User: The target is thiamine-phosphate synthase from Enterobacterales, an enzyme of vitamin B1 synthesis, possibly shown as a single domain. The binder is an antibody Fv.
Target sequence: MALLTFPATEQRLGLYPVVDSVEWIEHLLKAGVRTIQLRIKDLPEQAVESDIAHAIALGRHYQARLFINDYWQLAIKHCAYGVHLGQEDLDIARSSSDQQRAASSRTFHT
Starting binder, VH and VL: VH: EVQLVESGGGLVQPGGSLRLSCAASGYTDSNYRDNWVRQAPGKGLEWVGMIRLKYNFIRYNQKFKDRFTISVDKSKNTLYLQMNSLRAEDTAVYYCARKLSGIITIFLTYWGQGTLVTVSS VL: DIQMTQSPSSLSASVGDRVTITCRASKTVEDDLAWYQQKPGKAPKLLIYSASNLQSGVPSRFSGSGSGTDFTLTISSLQPEDFATYYCQQDLTSPYTFGQGTKVEIK

Computed backbone of the complex, before any changes:
């Protein structure tokens, strides 16, 4: 199974909010925001899976570009719009491919 | 507005135990991160640990893991630090501090005034 | 653990001076860096979060810059109330370590 197969986003995303809770994602979606990153740090996957799944479902319901930060395996599992990779995760992805000088994009489709 | 008040500090002999309390008021959302930070006299700040109540998840500075325990009593809206096997180097002012959930990740925004723990024979 | 090293450890300055304090991390902390001000006998106060964002209520003479391993706190025109000790803290990886502090004193 490939380690990471997400294609990079092809378009500029502009400025978008980064939030650390599903409650803020829902608040922003209801306010009309349609590009958002969920960034939950320093928790194991099993502690955050429910929140990540819920955020992805909300993003889908509002037809939003919701990026999941770092938890790329959960993003794949729950069919997220995309992921945002931190430097450590991005470095791992680069070291596992021949494309060490890949584009500087840190957001990817799932 | 969040207010944090520490208590429970005092003089204790080496090898003793103390439980510090941090009473919180003004905020009821459980998606905050409560931290303990200490400062020895004339020294800098040292992170002790934190609890994320929403996830029932606790992190410790490994230096303290076997001796210090963080807990919360939700009914009293009170954070605790149980300190066992105290040593002279544990002498410090102990602060509680809260990081709130938000659109932008915010560091420790609210701090109590601290409580002094003195470990001396 | 990520080590945070501040420079200088202390400095003397006059009201109106431009003051620069640096913080260097032993590994990248991305943008997960905060600056705090602490006056004697008081709790720390958050000034800057995420490397460069000014906390609400903090005067605009304070600014932060940098990313990765090298960060700077700048006070553009020092005021009497700015004489204090300043700390950086990283929040990328536990333990969330502080720098050793920089004391800013009256010249």
């Amino acid at each position: 199974m490939a380690l990471l197969t997400f294609p990079a986003t092809e378009q500029r995303l502009g400025l978008y909010p980064v939030v650390d809770s599903v409650e803020w994602i829902e608040h922003l979606l209801k306010a009309g925001v349609r590009t958002i990153q969920l960034r939950i740090k320093d928790l194991p996957e099993q502690a955050v899976e429910s929140d990540i799944a819920h955020a992805i479902a909300l993003g889908r319901h509002y037809q939003a570009r919701l990026f999941i930060n770092d938890y790329w395996q959960l993003a794949i599992k729950h069919c997220a719009y995309g992921v945002h990779l931190g430097q450590e995760d991005l470095d791992i992805a680069r070291s596992s491919s021949d494309q060490q000088r890949a584009a500087s994009s840190r957001t990817f489709h799932t | 507005e969040v207010q944090l008040v520490e208590s429970g500090g005092g003089l204790v002999q080496p090898g003793g135990s103390l439980r510090l309390s941090c009473a919180a008021s003004g905020y009821t959302d459980s998606n905050y991160r409560d931290n303990w930070v200490r400062q020895a006299p004339g020294k800098g700040l040292e992170w002790v640990g934190m609890i994320r109540l929403k996830y029932n998840f606790i992190r410790y500075n490994q230096k303290f893991k076997d001796r210090f325990t963080i807990s919360v009593d939700k009914s009293k809206n009170t954070l605790y630090l149980q300190m066992n096997s105290l040593r002279a180097e544990d002498t410090a002012v102990y602060y509680c501090a809260r990081k709130l959930s938000g659109i932008i990740t915010i560091f420790l925004t609210y701090w109590g005034q601290g409580t002094l723990v003195t470990v001396s024979s | 653990d990520i080590q945070m090293t501040q420079s200088p450890s202390s400095l003397s300055a006059s009201v109106g001076d431009r003051v620069t304090i640096t913080c260097r991390a032993s590994k990248t902390v991305e943008d997960d860096l905060a600056w705090y001000q602490q006056k004697p006998g008081k709790a720390p106060k958050l000034l800057i979060y995420s490397a460069s964002n000014l906390q609400s209520g903090v005067p605009s003479r304070f600014s932060g810059s940098g990313s990765g391993t090298d960060f700077t706190l700048t006070i553009s025109s020092l005021q009497p109330e700015d004489f204090a000790t300043y700390y950086c803290q990283q929040d990328l990886t536990s333990p969330y370590t502080f720098g050793q502090g920089t004391k800013v004193e009256i010249k």
Where does the antibody sit?

Reply: On a patch of helix and loop. The helices offer Val22, Glu23, Trp24, Leu28, Ala47, Val48 and Asp51; the loops offer Pro17 to Ser21, Arg39 to Pro44, Gly86 and Arg106. So there are greasy spots, a group of acids and a group of bases. H: and L: mark the antibody's heavy and light chains, numbered straight along each chain; residues without a prefix are the target's. Structures and outcomes alike are computed, not measured: each complex is predicted, then judged at its interface.

User: Take the start as the baseline. The first variant carries H:Arg59Phe in CDR-H2, plus H:Ser101Asp and H:Ile104Val in CDR-H3. H:Arg59 forms a salt bridge with Asp42, H:Ser101 hydrogen-bonds to Asp20 and Ser21, and H:Ile104 only grazes Val18. Do these mutations help or hurt binding?

Reply: Neither, by prediction, so the baseline stays. H:Phe59 packs against Asp42 and Leu43, H:Asp101 sits near Asp20 with the same negative charge, and H:Val104 has no steady contact. H:Arg52 loses its contacts with Lys41 and Leu43, while L:Thr93 and L:Tyr96 pick up Asp42. Gains and losses may roughly cancel, but three mutations together can't be separated.

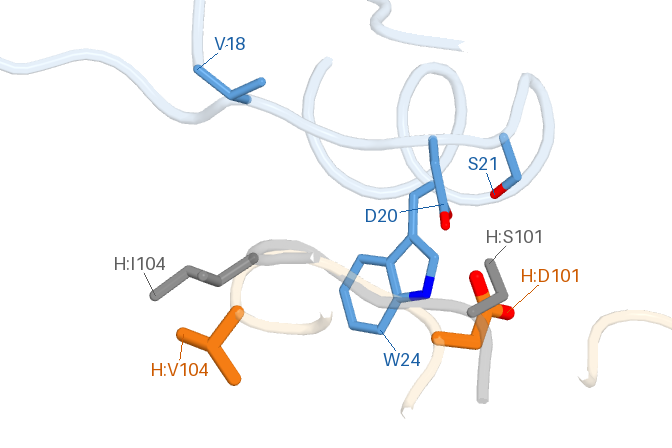
H:Ser101Asp and H:Ile104Val near target Val18, Asp20, Ser21 and Trp24, with old side chains gray, new ones orange and target residues blue. Each close-up shows one of several predicted models, with close polar atoms joined by dashes; only those that persist from model to model count as bonds in the text.

User: Next is H:Ile103Gly, at the CDR-H3 residue that packs on Val19 and Trp24. Does the variant gain or lose affinity against the baseline?

Reply: Neither; predicted affinity is conserved, and the baseline is unchanged. H:Gly103 keeps only slight contact with Val18, Val19 and Trp24, and H:Ser101 drops its hydrogen bond to Ser21. Glycine has no side chain to pack with, so a loss would be easy to expect. The contacts don't explain why none appears.

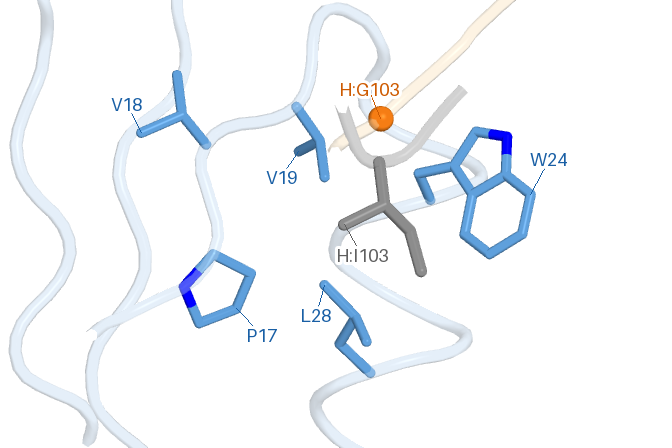
H:Ile103Gly near target Pro17, Val18, Val19, Trp24 and Leu28.

User: How is binding affected by H:Phe57Tyr, H:Lys99Gln and L:Asp91Met together? H:Phe57 in CDR-H2 packs on Leu43 and Pro44, H:Lys99 in CDR-H3 lies near the like-charged Lys41, and L:Asp91 in CDR-L3 hydrogen-bonds to Lys41 through its backbone.

Reply: It isn't, really, according to the prediction, and the baseline stands. H:Tyr57 keeps the same packing, as another aromatic ring can. H:Gln99 touches nothing steadily, and L:Met91 keeps the backbone hydrogen bond, which doesn't depend on its side chain. Elsewhere, L:Glu30 gains a salt bridge with Arg106.

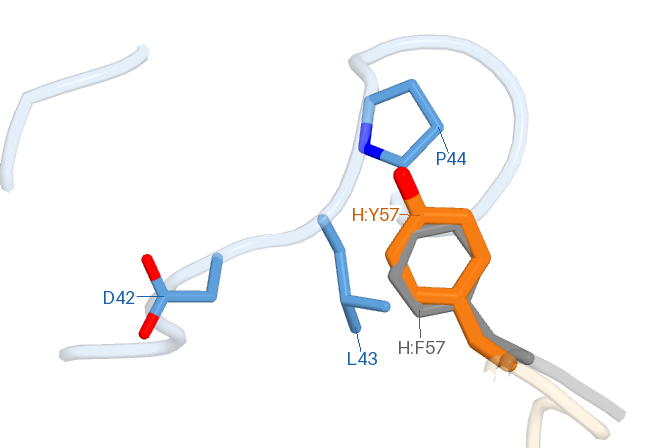
H:Phe57Tyr near target Asp42, Leu43 and Pro44.

User: Back to H:Ile103, still packed on Val19 and Trp24. Statement: H:Ile103Phe would impair recognition of the target. True?

Reply: Not true; recognition is predicted to hold steady, with no change of baseline. H:Phe103 reaches more of the greasy surface, packing on Pro17, Val19, Trp24 and Leu28, and L:Tyr96 now packs on Asp42. The larger side chain plausibly explains the wider contact, yet that brings no predicted advantage.

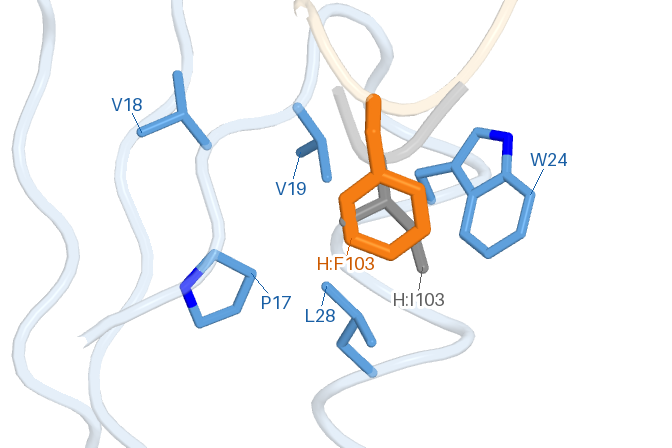
H:Ile103Phe near target Pro17, Val18, Val19, Trp24 and Leu28.

User: Now H:Tyr55Leu, H:Leu100Tyr and H:Ser101Leu. H:Tyr55, in CDR-H2, packs on Leu43, Ala47 and Asp51 and hydrogen-bonds to Asp51. H:Leu100 just brushes Asp20, and H:Ser101 hydrogen-bonds to Asp20 and Ser21. Help or hurt?

Reply: They hurt, and by a large margin, in the prediction; the baseline remains. The model no longer places any of the three new residues reliably against the target, so there are no new contacts to read. One likely factor is that leucine's side chain can't form the hydrogen bonds that tyrosine and serine made. Which mutation does the damage is unresolved.

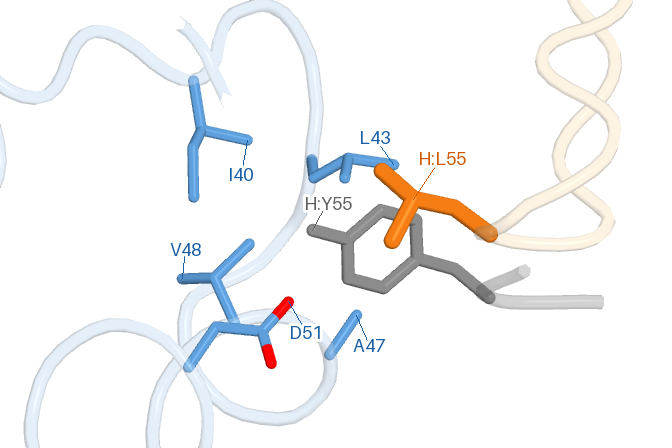
H:Tyr55Leu near target Ile40, Leu43, Ala47, Val48 and Asp51.

User: Then H:Tyr55Ala alone, removing that same packing and the hydrogen bond to Asp51. Does affinity rise or fall?

Reply: Neither; it is predicted to stay level, and the baseline carries on. H:Ala55 packs only on Ala47. Around it, H:Asn31 packs on Ser21 and hydrogen-bonds to Glu23, while H:Arg33 trades its salt bridge with Asp20 for a hydrogen bond to the backbone of Lys41. H:Arg52 and H:Ser101 each lose a hydrogen bond. The new contacts may compensate for the missing ring. Losing tyrosine here is therefore not enough by itself to cause the previous collapse.

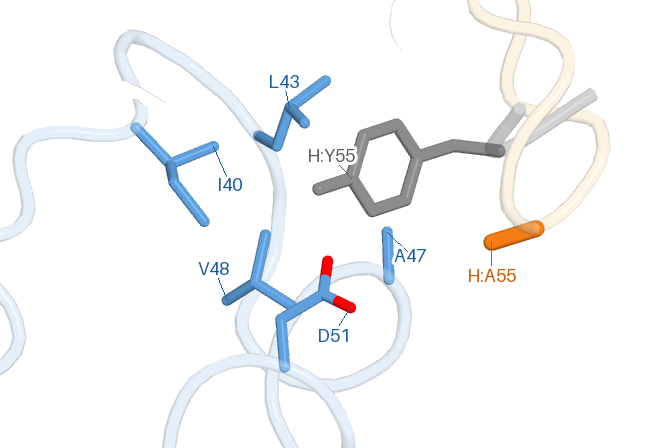
H:Tyr55Ala near target Ile40, Leu43, Ala47, Val48 and Asp51.

User: How do H:Arg52Met, H:Lys99Glu and H:Thr105Arg affect binding? H:Arg52 in CDR-H2 packs on Leu43 and hydrogen-bonds to the backbone of Lys41; H:Lys99 sits near Lys41; H:Thr105 in CDR-H3 grazes Arg39.

Reply: Hardly at all, in the prediction, so the baseline holds. H:Met52 still packs on Leu43, as a greasy side chain can, but without the hydrogen bond. H:Glu99 makes only slight contact with Lys41, despite its opposite charge. H:Arg105 packs on Lys41 while crowding positive charge near it and Arg39. H:Arg33 and L:Asp32 each lose a salt bridge, to Asp20 and Lys41 respectively, and H:Arg59 adds a hydrogen bond to the backbone of Asp42.

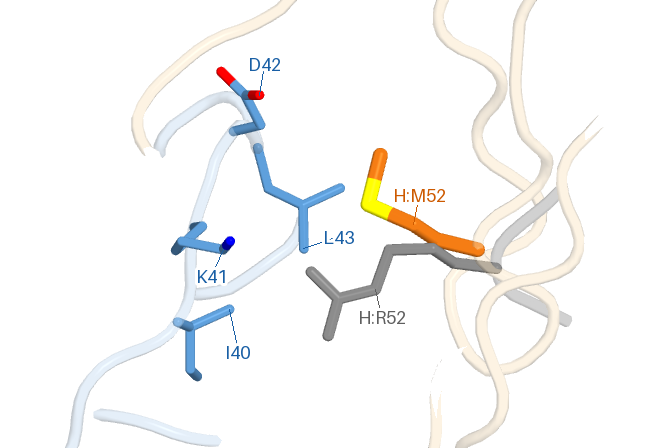
H:Arg52Met near target Ile40, Lys41, Asp42 and Leu43.

User: Consider H:Gly102Ala, H:Ile103Val and L:Asp32Asn. H:Gly102 hydrogen-bonds to Asp20 through its backbone, H:Ile103 packs on Val19 and Trp24, and L:Asp32 in CDR-L1 forms salt bridges with Arg39 and Lys41. Would this combination impair recognition?

Reply: Yes, the prediction is plainly worse recognition, and the baseline is kept. H:Ala102 loses the hydrogen bond to Asp20, leaving slight contacts around it. H:Val103 packs on Pro17, Val19 and Trp24. L:Asn32 only skims Lys41, since a neutral side chain can't form a salt bridge. Either loss could contribute, but the trio doesn't say which matters.

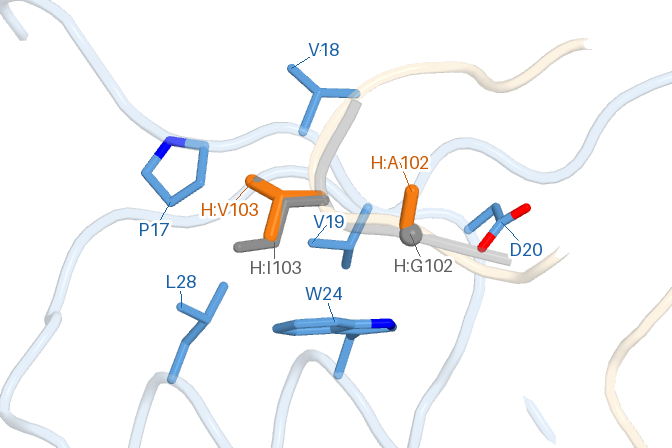
H:Gly102Ala and H:Ile103Val near target Pro17, Val18, Val19, Asp20, Trp24 and Leu28.

User: What about H:Ile104Gly? In the baseline, H:Ile104 makes only slight contact with Val18. Does it help or hurt?

Reply: It helps, by a plain margin in the prediction, and this variant becomes the new baseline. H:Gly104 and Val18 now share a hydrogen bond, backbone to backbone. Removing the bulky side chain probably lets the two chains come close enough to pair.

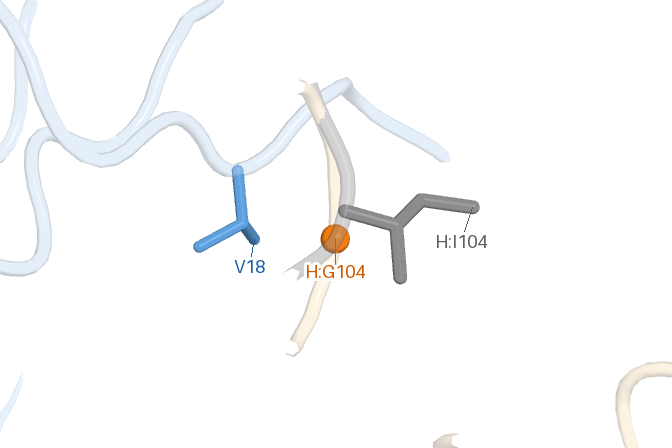
H:Ile104Gly near target Val18.

User: With H:Gly104 in the baseline, add H:Phe57Tyr, H:Ile58Thr and H:Ile103Val. H:Phe57 packs on Leu43 and Pro44, H:Ile58 in CDR-H2 has no steady contact, and H:Ile103 now packs on Pro17, Val19 and Trp24. Is affinity gained or lost?

Reply: Neither; the predicted affinity is conserved, and the baseline stays. H:Tyr57 packs as phenylalanine did, H:Thr58 still touches nothing steadily, and H:Val103 keeps Val19 and Trp24 but lets go of Pro17, perhaps because it is smaller.

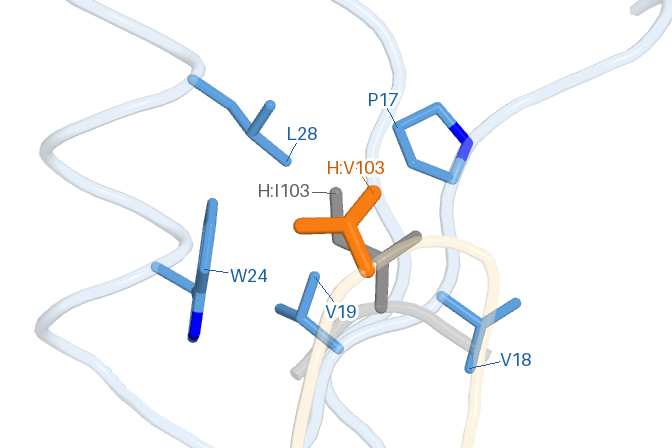
H:Ile103Val near target Pro17, Val18, Val19, Trp24 and Leu28.

User: How is binding affected by H:Thr105Ser, where threonine now hydrogen-bonds to Arg39?

Reply: Not noticeably, the prediction says, and the baseline is retained. H:Ser105 has only slight contact with Arg39. Serine could in principle form the same kind of bond, so the contacts don't show why it is lost, only that losing it costs little.

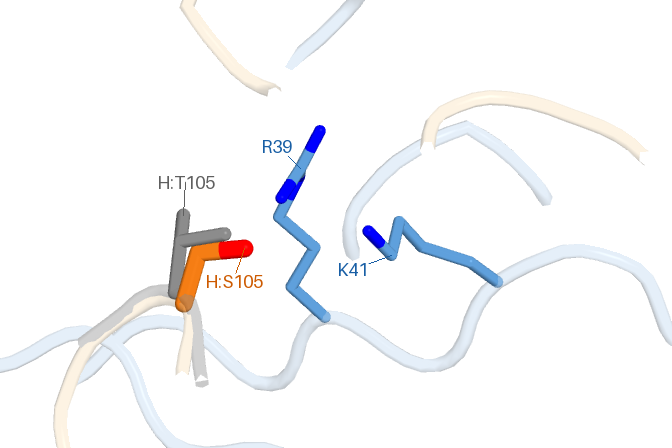
H:Thr105Ser near target Arg39 and Lys41.

User: Now H:Ile103Val by itself, starting from packing on Pro17, Val19 and Trp24. Statement: it would impair recognition. True?

Reply: Not true; recognition is expected to stay steady, with the baseline as before. H:Val103 again holds Val19 and Trp24 and gives up Pro17. Valine is still greasy, which may be enough here.

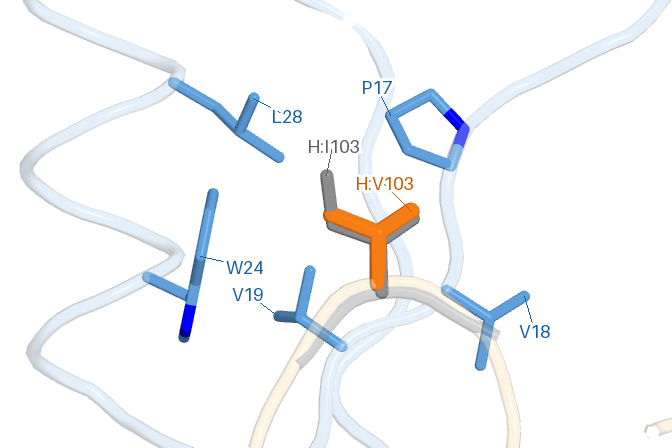
H:Ile103Val, as a single mutation, near target Pro17, Val18, Val19, Trp24 and Leu28.

User: H:Ile106Ser is next, at a CDR-H3 residue with no steady target contact. Help or hurt?

Reply: Neither is predicted, and the baseline doesn't move. H:Ser106 lightly touches Lys41, while H:Ser101 loses its hydrogen bond to Asp20. A residue that contributes little contact is plausibly easy to replace.

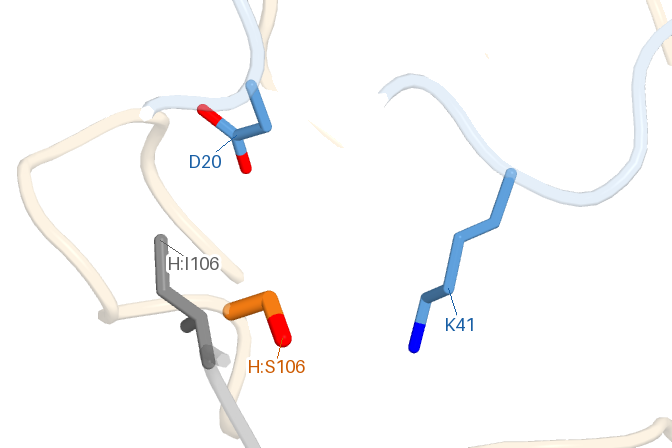
H:Ile106Ser near target Asp20 and Lys41.

User: Then three CDR-H2 mutations: H:Arg52His, H:Phe57Val and H:Ile58Thr. H:Arg52 packs on Leu43 and hydrogen-bonds to the backbone of Lys41, H:Phe57 packs on Leu43 and Pro44, and H:Ile58 has no steady contact. Does this variant gain or lose affinity?

Reply: It gains, plainly, in the prediction, and becomes the new baseline. H:His52 keeps Leu43 but not the hydrogen bond, H:Val57 keeps both Leu43 and Pro44, and H:Thr58 remains out of contact. Nearby, H:Tyr55 adds packing on Val48, and H:Asn31 packs on Ser21 and bonds to Glu23 instead of the backbone of Asp20. Smaller side chains may let the loop settle better, but the credit belongs to the set, not to any one mutation.

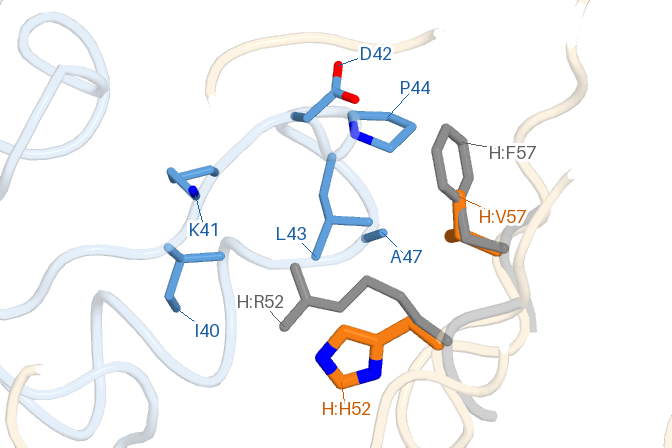
H:Arg52His and H:Phe57Val near target Ile40, Lys41, Asp42, Leu43, Pro44 and Ala47.

User: In this newer baseline H:Thr105 has no steady contact. How does H:Thr105Ser affect binding now?

Reply: Again, no real effect is predicted, and the baseline stays. H:Ser105 lightly touches Arg39 and Lys41. Exchanging one small polar residue for another is a mild change.

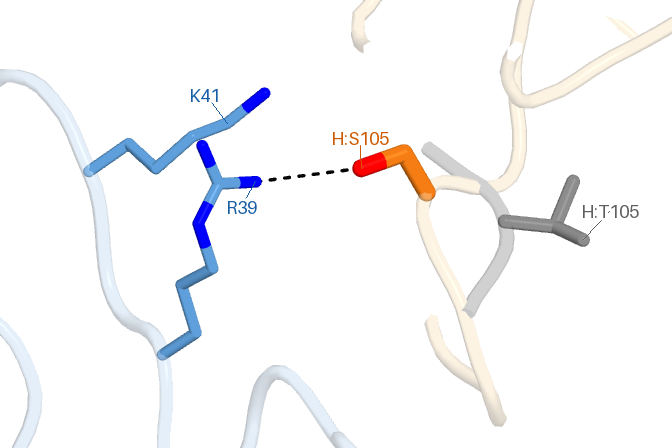
H:Thr105Ser, in the newer baseline, near target Arg39 and Lys41.

User: And L:Gln55Glu in CDR-L2, which also lacks steady target contact? Would it impair recognition?

Reply: No; recognition is predicted to remain steady, and so does the baseline. L:Glu55 has no steady contact either. The added negative charge is probably too far from the target to matter much.

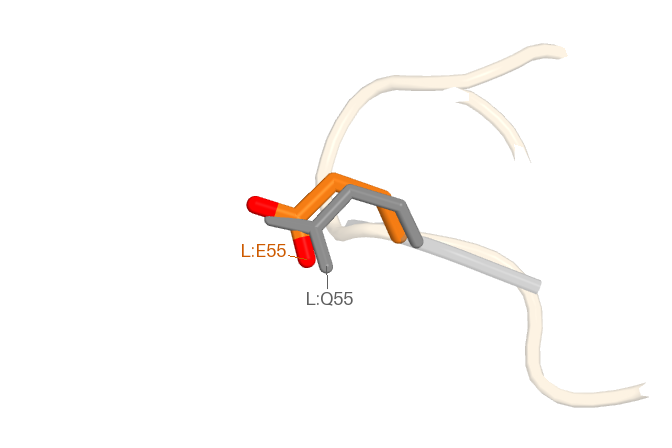
L:Gln55Glu, with no target residue close enough to be drawn.

User: Try H:Ile106Asp, where isoleucine now grazes Asp20. Does it help or hurt?

Reply: Neither, by prediction; the baseline is unchanged. H:Asp106 makes no steady contact, as might be expected of an acid beside Asp20. L:Glu30 gains a hydrogen bond to the backbone of Gln87, and L:Tyr96 packs on Asp42, without a predicted improvement.

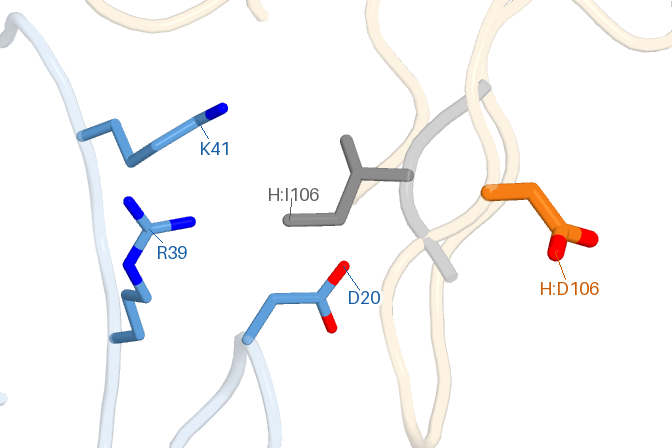
H:Ile106Asp near target Asp20, Arg39 and Lys41.

User: L:Asp32Ala removes the salt bridges to Arg39 and Lys41. Is affinity gained or lost?

Reply: Neither; it is predicted to hold, and the baseline stays. L:Ala32 touches nothing steadily, and L:Ser94 loses its hydrogen bond to Asp42. Other light-chain acids near these bases, L:Glu30 and L:Asp91, may cover for the missing charge.

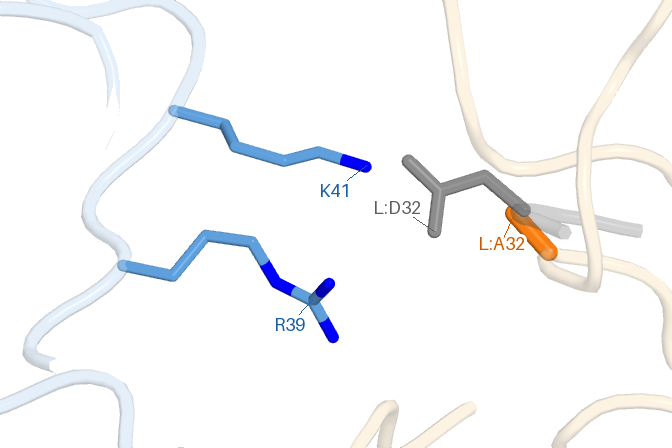
L:Asp32Ala near target Arg39 and Lys41.

User: So which design finishes best?

Reply: The baseline with H:Arg52His, H:Phe57Val, H:Ile58Thr and H:Ile104Gly. It is predicted to be far better than the start, though its modelled interface earns only moderate confidence.
Final binder, VH and VL: VH: EVQLVESGGGLVQPGGSLRLSCAASGYTDSNYRDNWVRQAPGKGLEWVGMIHLKYNVTRYNQKFKDRFTISVDKSKNTLYLQMNSLRAEDTAVYYCARKLSGIGTIFLTYWGQGTLVTVSS VL: DIQMTQSPSSLSASVGDRVTITCRASKTVEDDLAWYQQKPGKAPKLLIYSASNLQSGVPSRFSGSGSGTDFTLTISSLQPEDFATYYCQQDLTSPYTFGQGTKVEIK

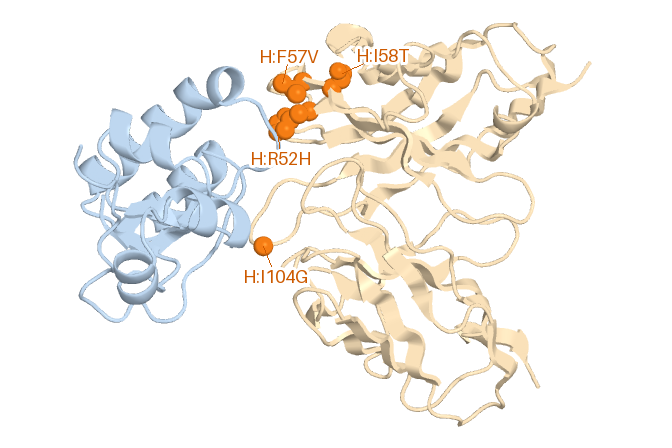
The whole final complex, with the target pale blue, the binder pale orange and the side chains that differ from the start as orange spheres.

User: What does this target want from a binder?

Reply: The predictions favor three things. First, a slim CDR-H3 that can meet the Val18 to Asp20 loop with its backbone. Glycine at H:104 is the clearest single gain; valine there, tested only in company, showed none. H:Gly102 also bonds to Asp20 through its backbone, and its change to alanine came in a worse trio. Valine at H:103 and the loss of L:Asp32 were each tolerated alone in later baselines, which casts suspicion on the alanine without proving it.

Second, modest side chains over Leu43 and Pro44. Histidine at H:52 and valine at H:57 belong to the improved set, though methionine at H:52 and tyrosine at H:57 also kept their packing without a loss.

Third, charges that answer the target's own. In the final model H:Arg33, H:Lys54 and H:Arg59 face Asp20, Glu23, Asp51 and Asp42, while L:Glu30, L:Asp32 and L:Asp91 face Arg39, Lys41 and Arg106. H:Arg33 and H:Lys54 were never varied, so their worth is inferred from contacts. No single salt bridge looks indispensable: L:Asp32Ala held level, as did the trio containing H:Arg59Phe.

H:103 is forgiving: glycine, valine and phenylalanine all held level, so extra bulk there buys nothing visible. H:105, H:106 and L:55 also matter little in the changes tried. What to avoid most is the combination of leucine at H:55, tyrosine at H:100 and leucine at H:101. Alanine at H:55 was tolerated alone, so the fault lies in the other two or in the combination, and the predictions can't say which.